Designing a minibinder against a DUF4326 domain-containing protein

Target sequence: MRLPIRIQRRRARGWRMPAHTKYVGRGSLYGNPYRVARSARELEEGGELVVASADEAVARYREWIEQTREGRFVASCAARNLWGLDLACWCKLDQPCHADVLLEIANPRGEDEFKNRYYRMWDRE

Starting binder sequence: QVDSASEAAFRRRLFRALARELGISERELRRIYREARRRGGGSEEAADSALLQFYEFARERRRRQ

A model of the two together, with the target as the first chain:
């Protein structure tokens, strides 16, 4: 089984969500509520969920995942349910995206990989 | 109070998204959460754990169809 990747969801004619892929964009349980401002005015007036850049949006998501009860719940869902799945959102593949955070949580490498696999085996019986 | 309002907004979005993924109404999900919290002596951690298990159970049933 190859390592899971990000998939860019597209509006193009004929595009279909691939097998073994989970949508993690806005509206889903895993969606990033932080979004990049479209203008300086929106950044000034949009409140704390509107940020200046895609890098900031991802940094805010990572902080939320690590530091809040709700974020840790989403992280637990990801760790237990997203292992081995490609993750789709609308973000271009060359741009920062919260899906990268979810891939890290769901598919840890090294020592964390062992612990995560053991945990899943425990849940199955 | 911007930080407190943001946490409440996250919680509302979480419940809405979770209900959608489970195929039930937000009202039903909140009822399940309240019952889990009551069984856990008011503990939000216990209620969160119950929701996680419920989510996994619902996903497993869907996969087998």

All structures and binding effects described here are predicted by computation, and none has been measured.

The first candidate applies R13M/Y55I/R59A to the starting binder, which is the initial baseline. R13, in helix 1, only grazes target P33 and L49. In helix 3, Y55 rests against target L29, C77 and N81, and R59 hydrogen-bonds to that same N81. The combination is expected to reduce affinity, and it yields no reliable model of the complex. Losing an aromatic ring and a neighboring hydrogen bond may loosen this end of helix 3, but the three effects cannot be separated.

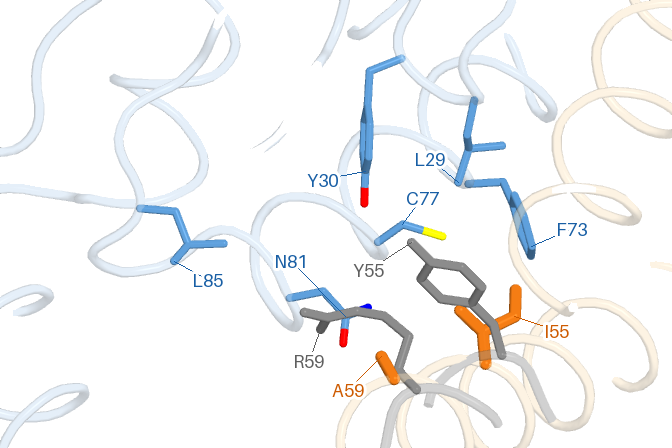
Y55I and R59A near target L29, C77 and N81, with old side chains in gray, new ones in orange and target residues in blue. Each close-up shows one of several predicted models, with close polar atoms joined by dashes; a bond that most other predictions lack is treated as absent in the text.

A9R lengthens a helix 1 residue that has no consistent contact with the target. Computed binding is essentially unchanged. The arginine just reaches target L49, probably too lightly to matter, and the baseline keeps its alanine.

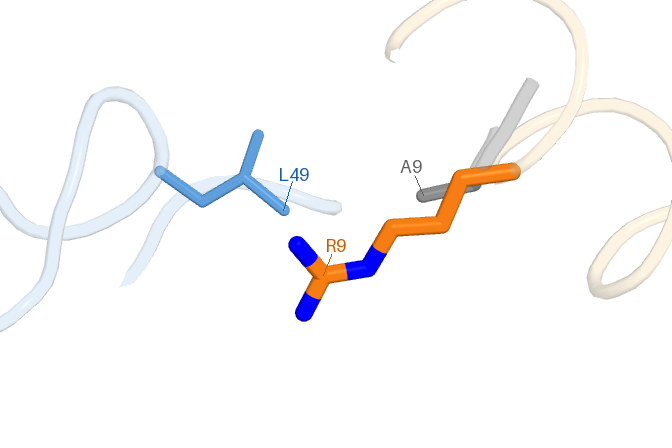
A9R beside target L49.

S49R places an arginine in helix 3, where the serine also lacks a regular partner. Predicted affinity stays about level. The new side chain lies against target D123, but forms no salt bridge despite the opposite charges, and the candidate is set aside.

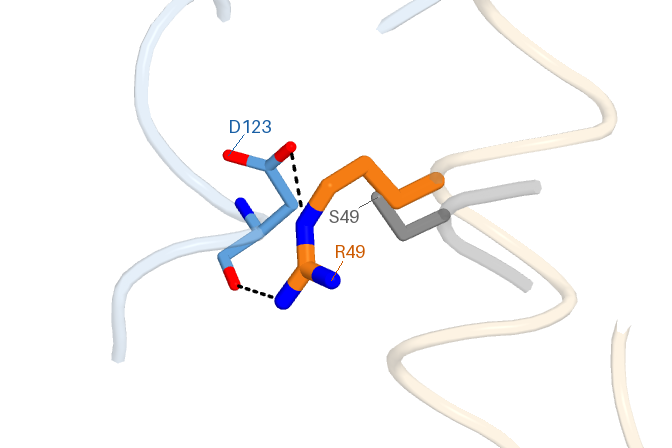
S49R beside target D123.

The next substitution, D48F, replaces a helix 3 aspartate that forms a salt bridge with target R69. Computed binding goes up sharply, and this candidate becomes the baseline. The ring packs against target R69, E70, F73 and W122. Binder E45 now makes a salt bridge to R69 while binder E44 loses its own, and binder F10 gains contact with target T68. The likely lesson is that a patch with charged residues can still favor a hydrophobe: the carbon stems of R69 and E70 join two aromatic rings to offer a nonpolar surface, and a neighbor can look after the charge.

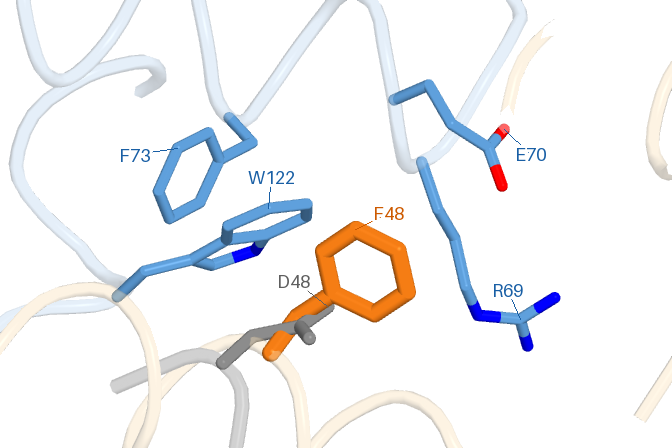
D48F among target R69, E70, F73 and W122.

In helix 1, R20K shortens a side chain that hydrogen-bonds to the backbone of target G27. No appreciable change in affinity is expected. Lysine only brushes G27, which suggests that the hydrogen bond contributes little. R20 stays.

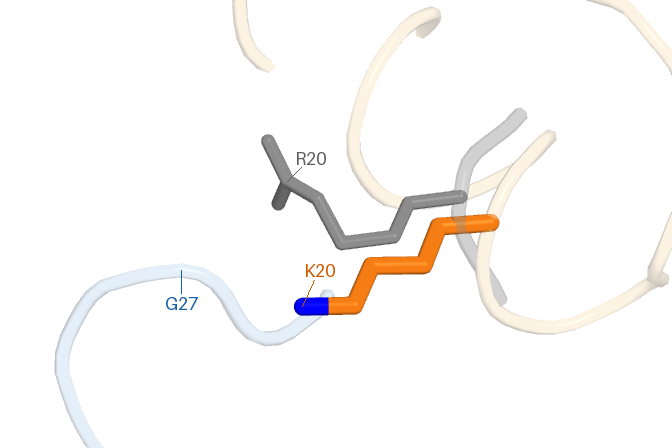
R20K beside target G27.

F10L/R11F/E56D alters both contacting helices. Binder F10 nestles among target P33, Y34, L49, W64, T68 and E70, while R11 forms a salt bridge with target E70. E56 leans on target R80 and hydrogen-bonds to N81. Computed binding goes down steeply. L10 retains only P33 and L49, F11 touches E70 without pairing with its charge, and D56 forms a salt bridge to R80. The poorly filled pocket at position 10 is a plausible cause, although this candidate does not isolate it.

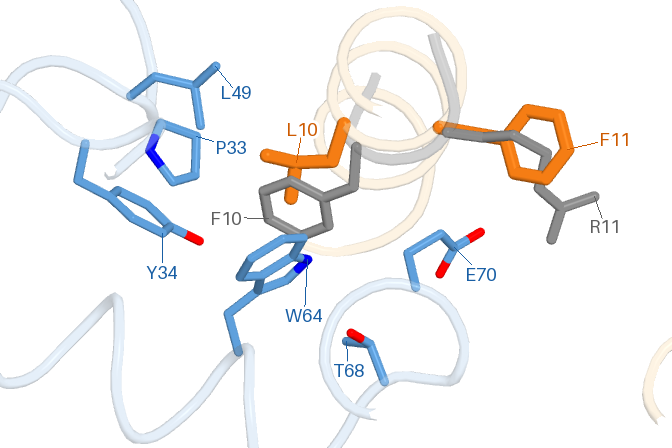
F10L and R11F with target P33, Y34, L49, W64, T68 and E70.

R13E reverses the charge of a binder residue that rests on target P33 and lies near the positive target R26. This is expected to reduce affinity. Glutamate still touches P33, but binder F10 loses target T68 and E70. Relieving the repulsion from R26 should help on charge alone, so the loss may instead reflect a shift in how helix 1 sits.

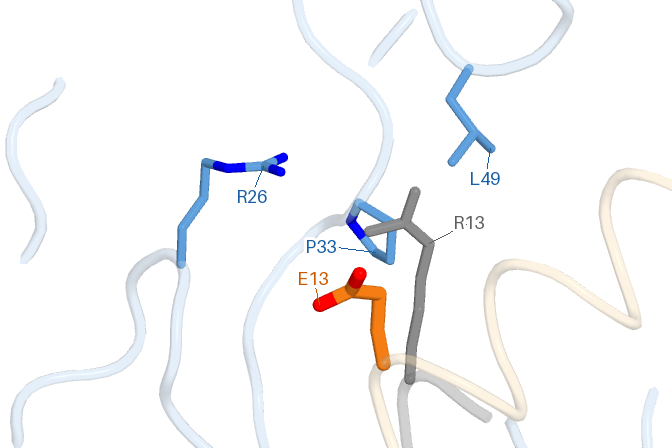
R13E with target R26, P33 and L49.

F10Y/E44P/F48D adds a hydroxyl to the ring in the P33 and W64 pocket of the target, puts proline where E44 touches target R69, and swaps F48, with its R69, E70, F73 and W122 contacts, back to aspartate. The predicted result is a large drop in binding. Y10 keeps only P33, W64 and E70, P44 still touches R69, and D48 regains its salt bridge to R69. Undoing D48F probably accounts for much of the loss, though the tyrosine and proline may add to it.

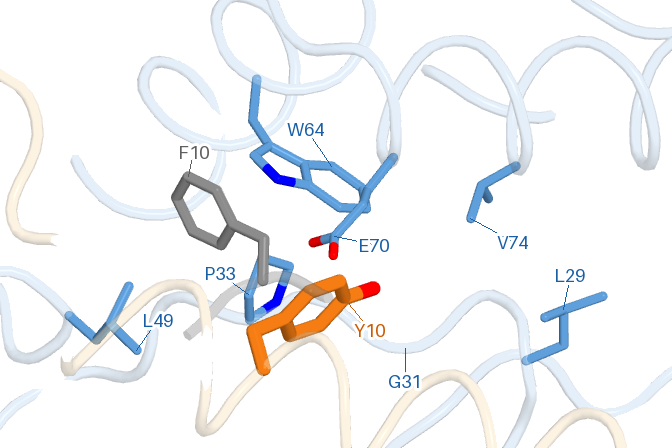
F10Y surrounded by target residues including P33, L49, W64 and E70.

Binder E45, in helix 3, forms salt bridges with target R69 and R72 and both packs against and hydrogen-bonds to W122. The substitution E45Y is expected to reduce affinity greatly, and the binder no longer settles into a dependable position. There are no new contacts to inspect, but a bulky, neutral ring is presumably a poor replacement for an acid between two arginines.

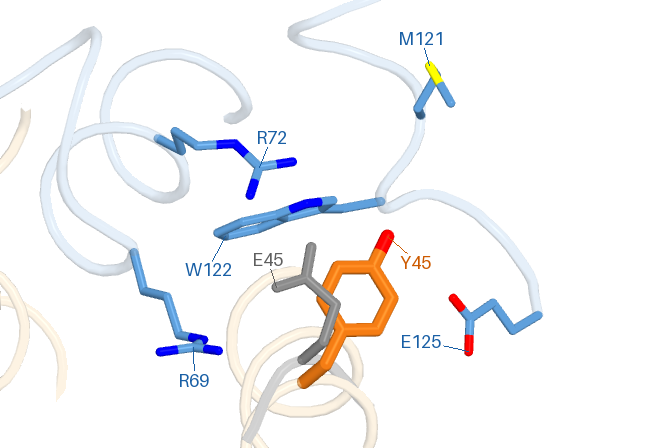
E45Y, overlaid on the baseline pose, with target R69, R72 and W122.

Another candidate, F10L/L51H/E56S, changes the ring beside target P33 and W64, the helix 3 leucine against target F73, and the glutamate beside target R80 and N81. Computed binding goes down heavily, with no trustworthy placement of the binder. Two hydrophobic contacts and a polar one may be weakened at once, and no single substitution can be blamed.

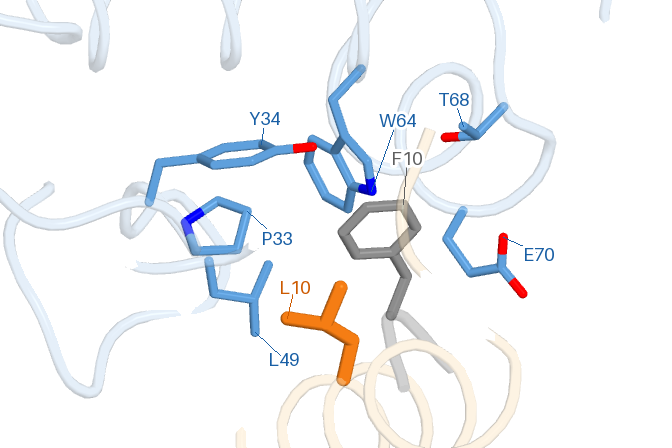
F10L with target P33, Y34, L49, W64, T68 and E70.

R11Y replaces the helix 1 arginine that lies along target E70 and pairs with its charge. A large reduction in affinity is expected, and the modelled complex is too uncertain to interpret. The lost salt bridge or a poor fit of the tyrosine could be responsible, but there are no contacts to decide between them.

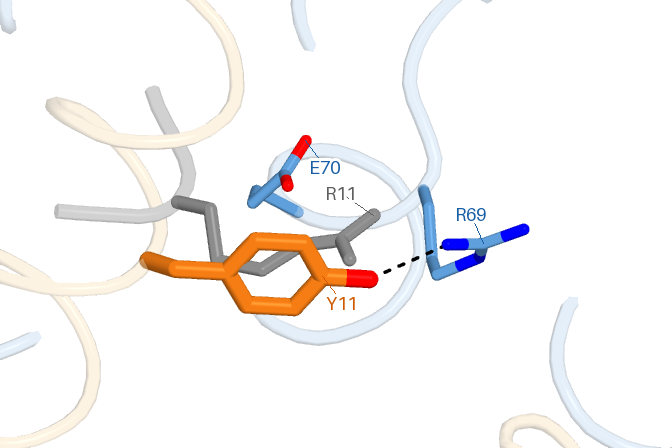
R11Y near target R69 and E70.

S6L/S49R/R59M removes three hydrogen bonds present in the baseline: binder S6 to target E48, S49 to the backbone of target W122, and R59 to target N81. Together the substitutions are expected to enhance affinity, and all three enter the baseline. L6 packs against target L49, while R49 and M59 only skim W122 and N81, respectively. Exposed hydrogen bonds compete with water and are often worth little. The new leucine-to-leucine contact is a plausible source of the gain, particularly as S49R alone was neutral earlier, but it is not tested separately.

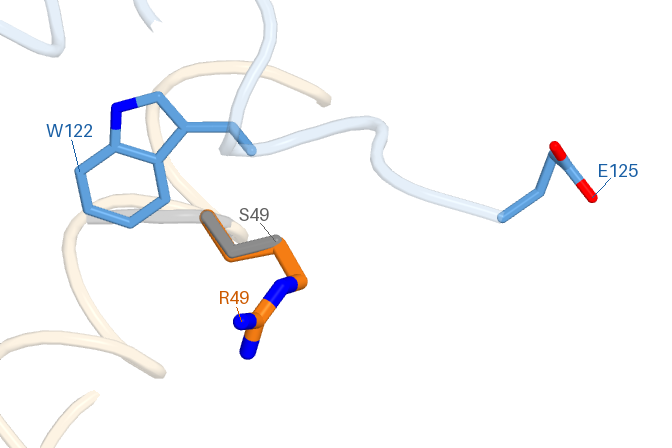
S49R with target W122 and E125.

F10L now appears by itself, at the position that contacts target P33, Y34, L49, W64, T68 and E70. Computed binding goes down. Leucine keeps the first four partners but not T68 or E70, and binder E7 loses a salt bridge to target R69. Hydrophobicity alone seems insufficient here, as the pocket appears to favor the broader, flatter phenyl ring.

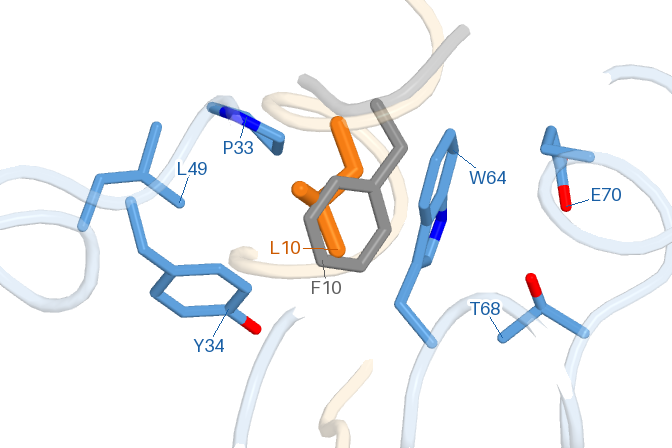
F10L in the pocket formed by target P33, Y34, L49, W64, T68 and E70.

In A9R/A17G/Q53R, binder A9 and Q53 have no lasting target partners, and A17 lightly meets the target loop of G27, S28 and L29. Predicted binding holds about steady, so the baseline stands. R9 reaches target L49, G17 remains at the fringe of the loop, and R53 finds no partner. Small gains and losses of contact elsewhere may offset one another.

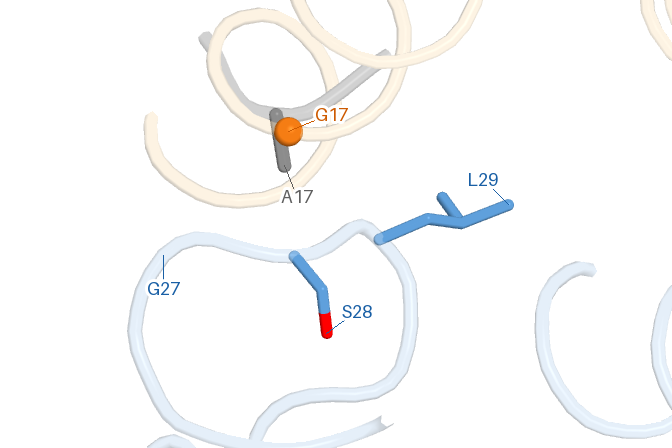
A17G beside target G27, S28 and L29.

Taken alone, A17G removes the methyl group that faces that same target loop. Affinity is expected to stay much the same. Glycine is in equally faint contact with G27, S28 and L29, suggesting that the methyl adds little. The baseline retains alanine.

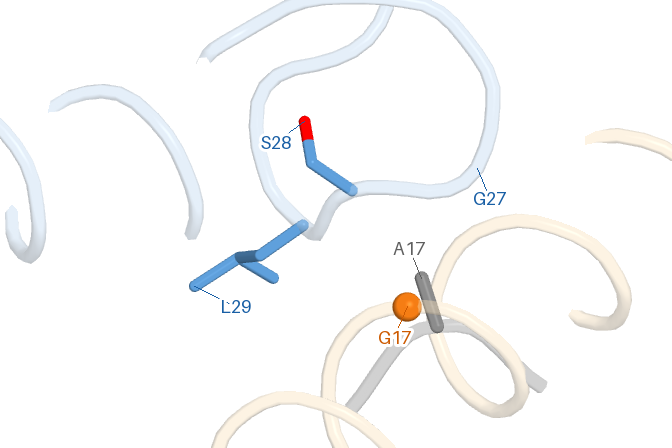
The single substitution A17G next to target G27, S28 and L29.

E7V/F10R/E56K changes the helix 1 glutamate paired with target R69, the ring in the target's P33 and W64 pocket, and the glutamate next to target R80 and N81. Computed binding goes down severely, and no credible bound arrangement emerges. Burying a charge in a largely nonpolar pocket, placing lysine beside R80 and losing a salt bridge could each contribute.

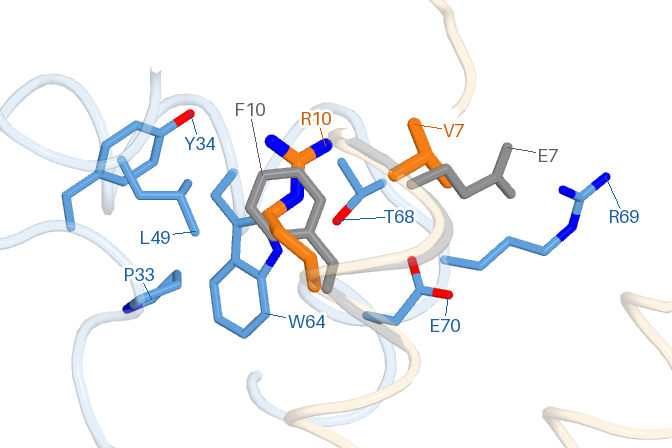
F10R and E7V, overlaid on the baseline pose, with target residues including P33, W64, R69 and E70.

L6V/R13T/E21D shortens three helix 1 side chains: L6 against target L49, R13 against target P33, and E21, which forms a salt bridge with target K22. The set is expected to reduce affinity substantially. V6 touches target Y34, E48 and L49, but T13 loses steady contact, and D21 misses K22 and only grazes L29. The binder's F10 also loses target L49, and its E7 loses target R69. Reduced reach may reseat the helix, and both valine and threonine favor helices less than the residues they replace.

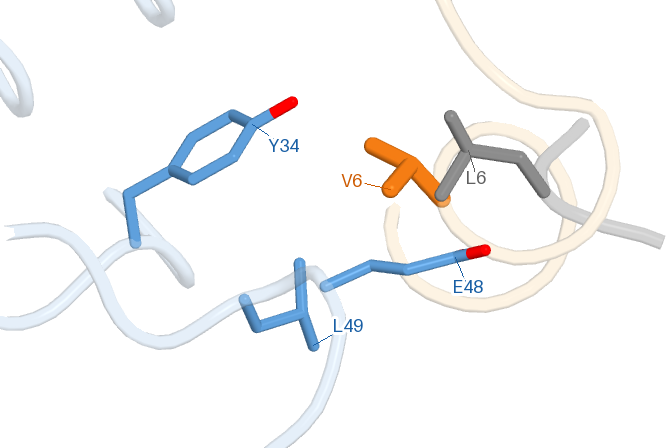
L6V with target Y34, E48 and L49.

F48A removes the binder ring that lies against target R69, E70, F73 and W122. Computed binding goes down by a wide margin. Alanine still touches R69 and W122 but not E70 or F73, and binder F10 loses target T68 and E70. This suggests that the benefit of D48F comes from the ring filling the site, and not merely from removing the aspartate.

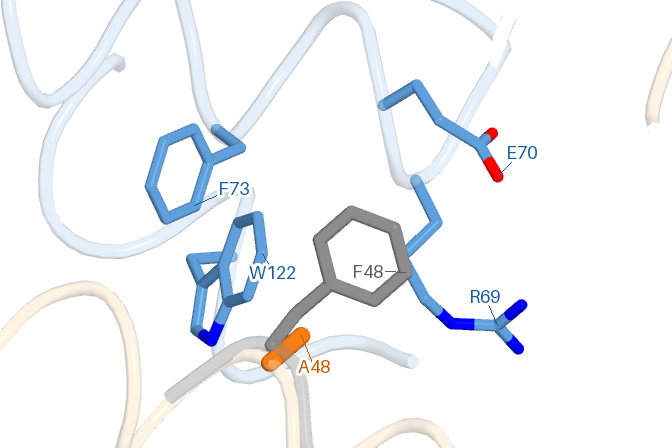
F48A among target R69, E70, F73 and W122.

E7Q/R11F/E56D replaces binder E7, which pairs with target R69 but sits near the like-charged E70, and R11, which does the reverse. It also shortens E56 beside target R80 and N81. The computed effect on binding is negligible, and the baseline is kept. Q7 grazes target T68 and E70, F11 rests on E70, and D56 keeps the N81 hydrogen bond while adding a salt bridge to R80. Losing two salt bridges along with two repulsions may roughly balance out. R11F and E56D are thus tolerated in this setting, which points toward F10L in their earlier combination and leaves the size of the R11Y loss unexplained.

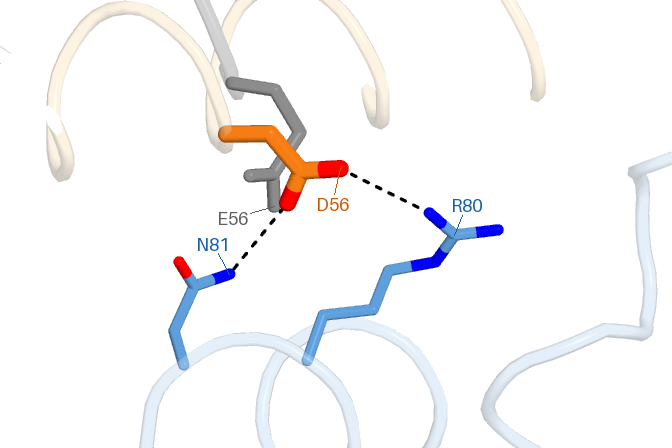
E56D with target R80 and N81.

The best design overall carries S6L/D48F/S49R/R59M. It is expected to enhance affinity greatly over the starting binder, and its interface is modelled with confidence.

Final binder sequence: QVDSALEAAFRRRLFRALARELGISERELRRIYREARRRGGGSEEAAFRALLQFYEFAMERRRRQ

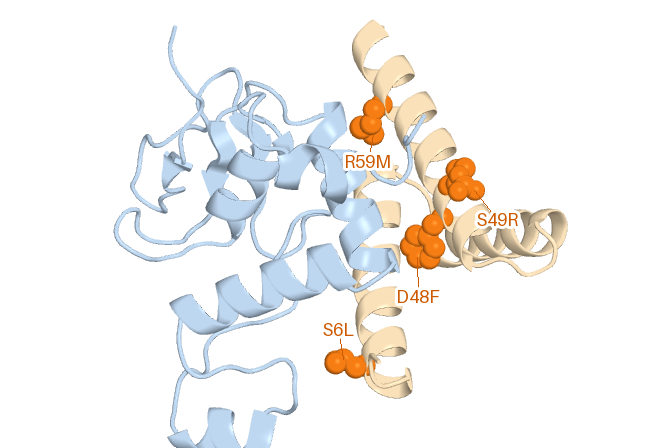
The whole final complex, with the target in pale blue, the binder in pale orange and side chains that differ from the start as orange spheres.

For this target, the predictions favor two phenylalanine anchors on the binder. F10 fills the pocket around target P33, Y34 and W64, and F48 covers target R69, E70, F73 and W122. Binder L14, L18, L51 and L52 cluster on target F73, with Y55 against target L29 and C77 and L6 against target L49, although none of these is tested alone. Among the polar positions, the models favor an acid at 45 near target R69 and arginine over glutamate at 13. Binder E21 and E56 face target K22 and R80, and aspartate appears acceptable at 56.

The predictions argue against smaller or charged residues at either anchor, tyrosine at 11 or 45, and shortening several contacting side chains together. The substitutions tried at binder positions 9, 17, 20 and 53 make little computed difference. Well-fitted nonpolar packing appears to matter more here than preserving every exposed hydrogen bond or salt bridge.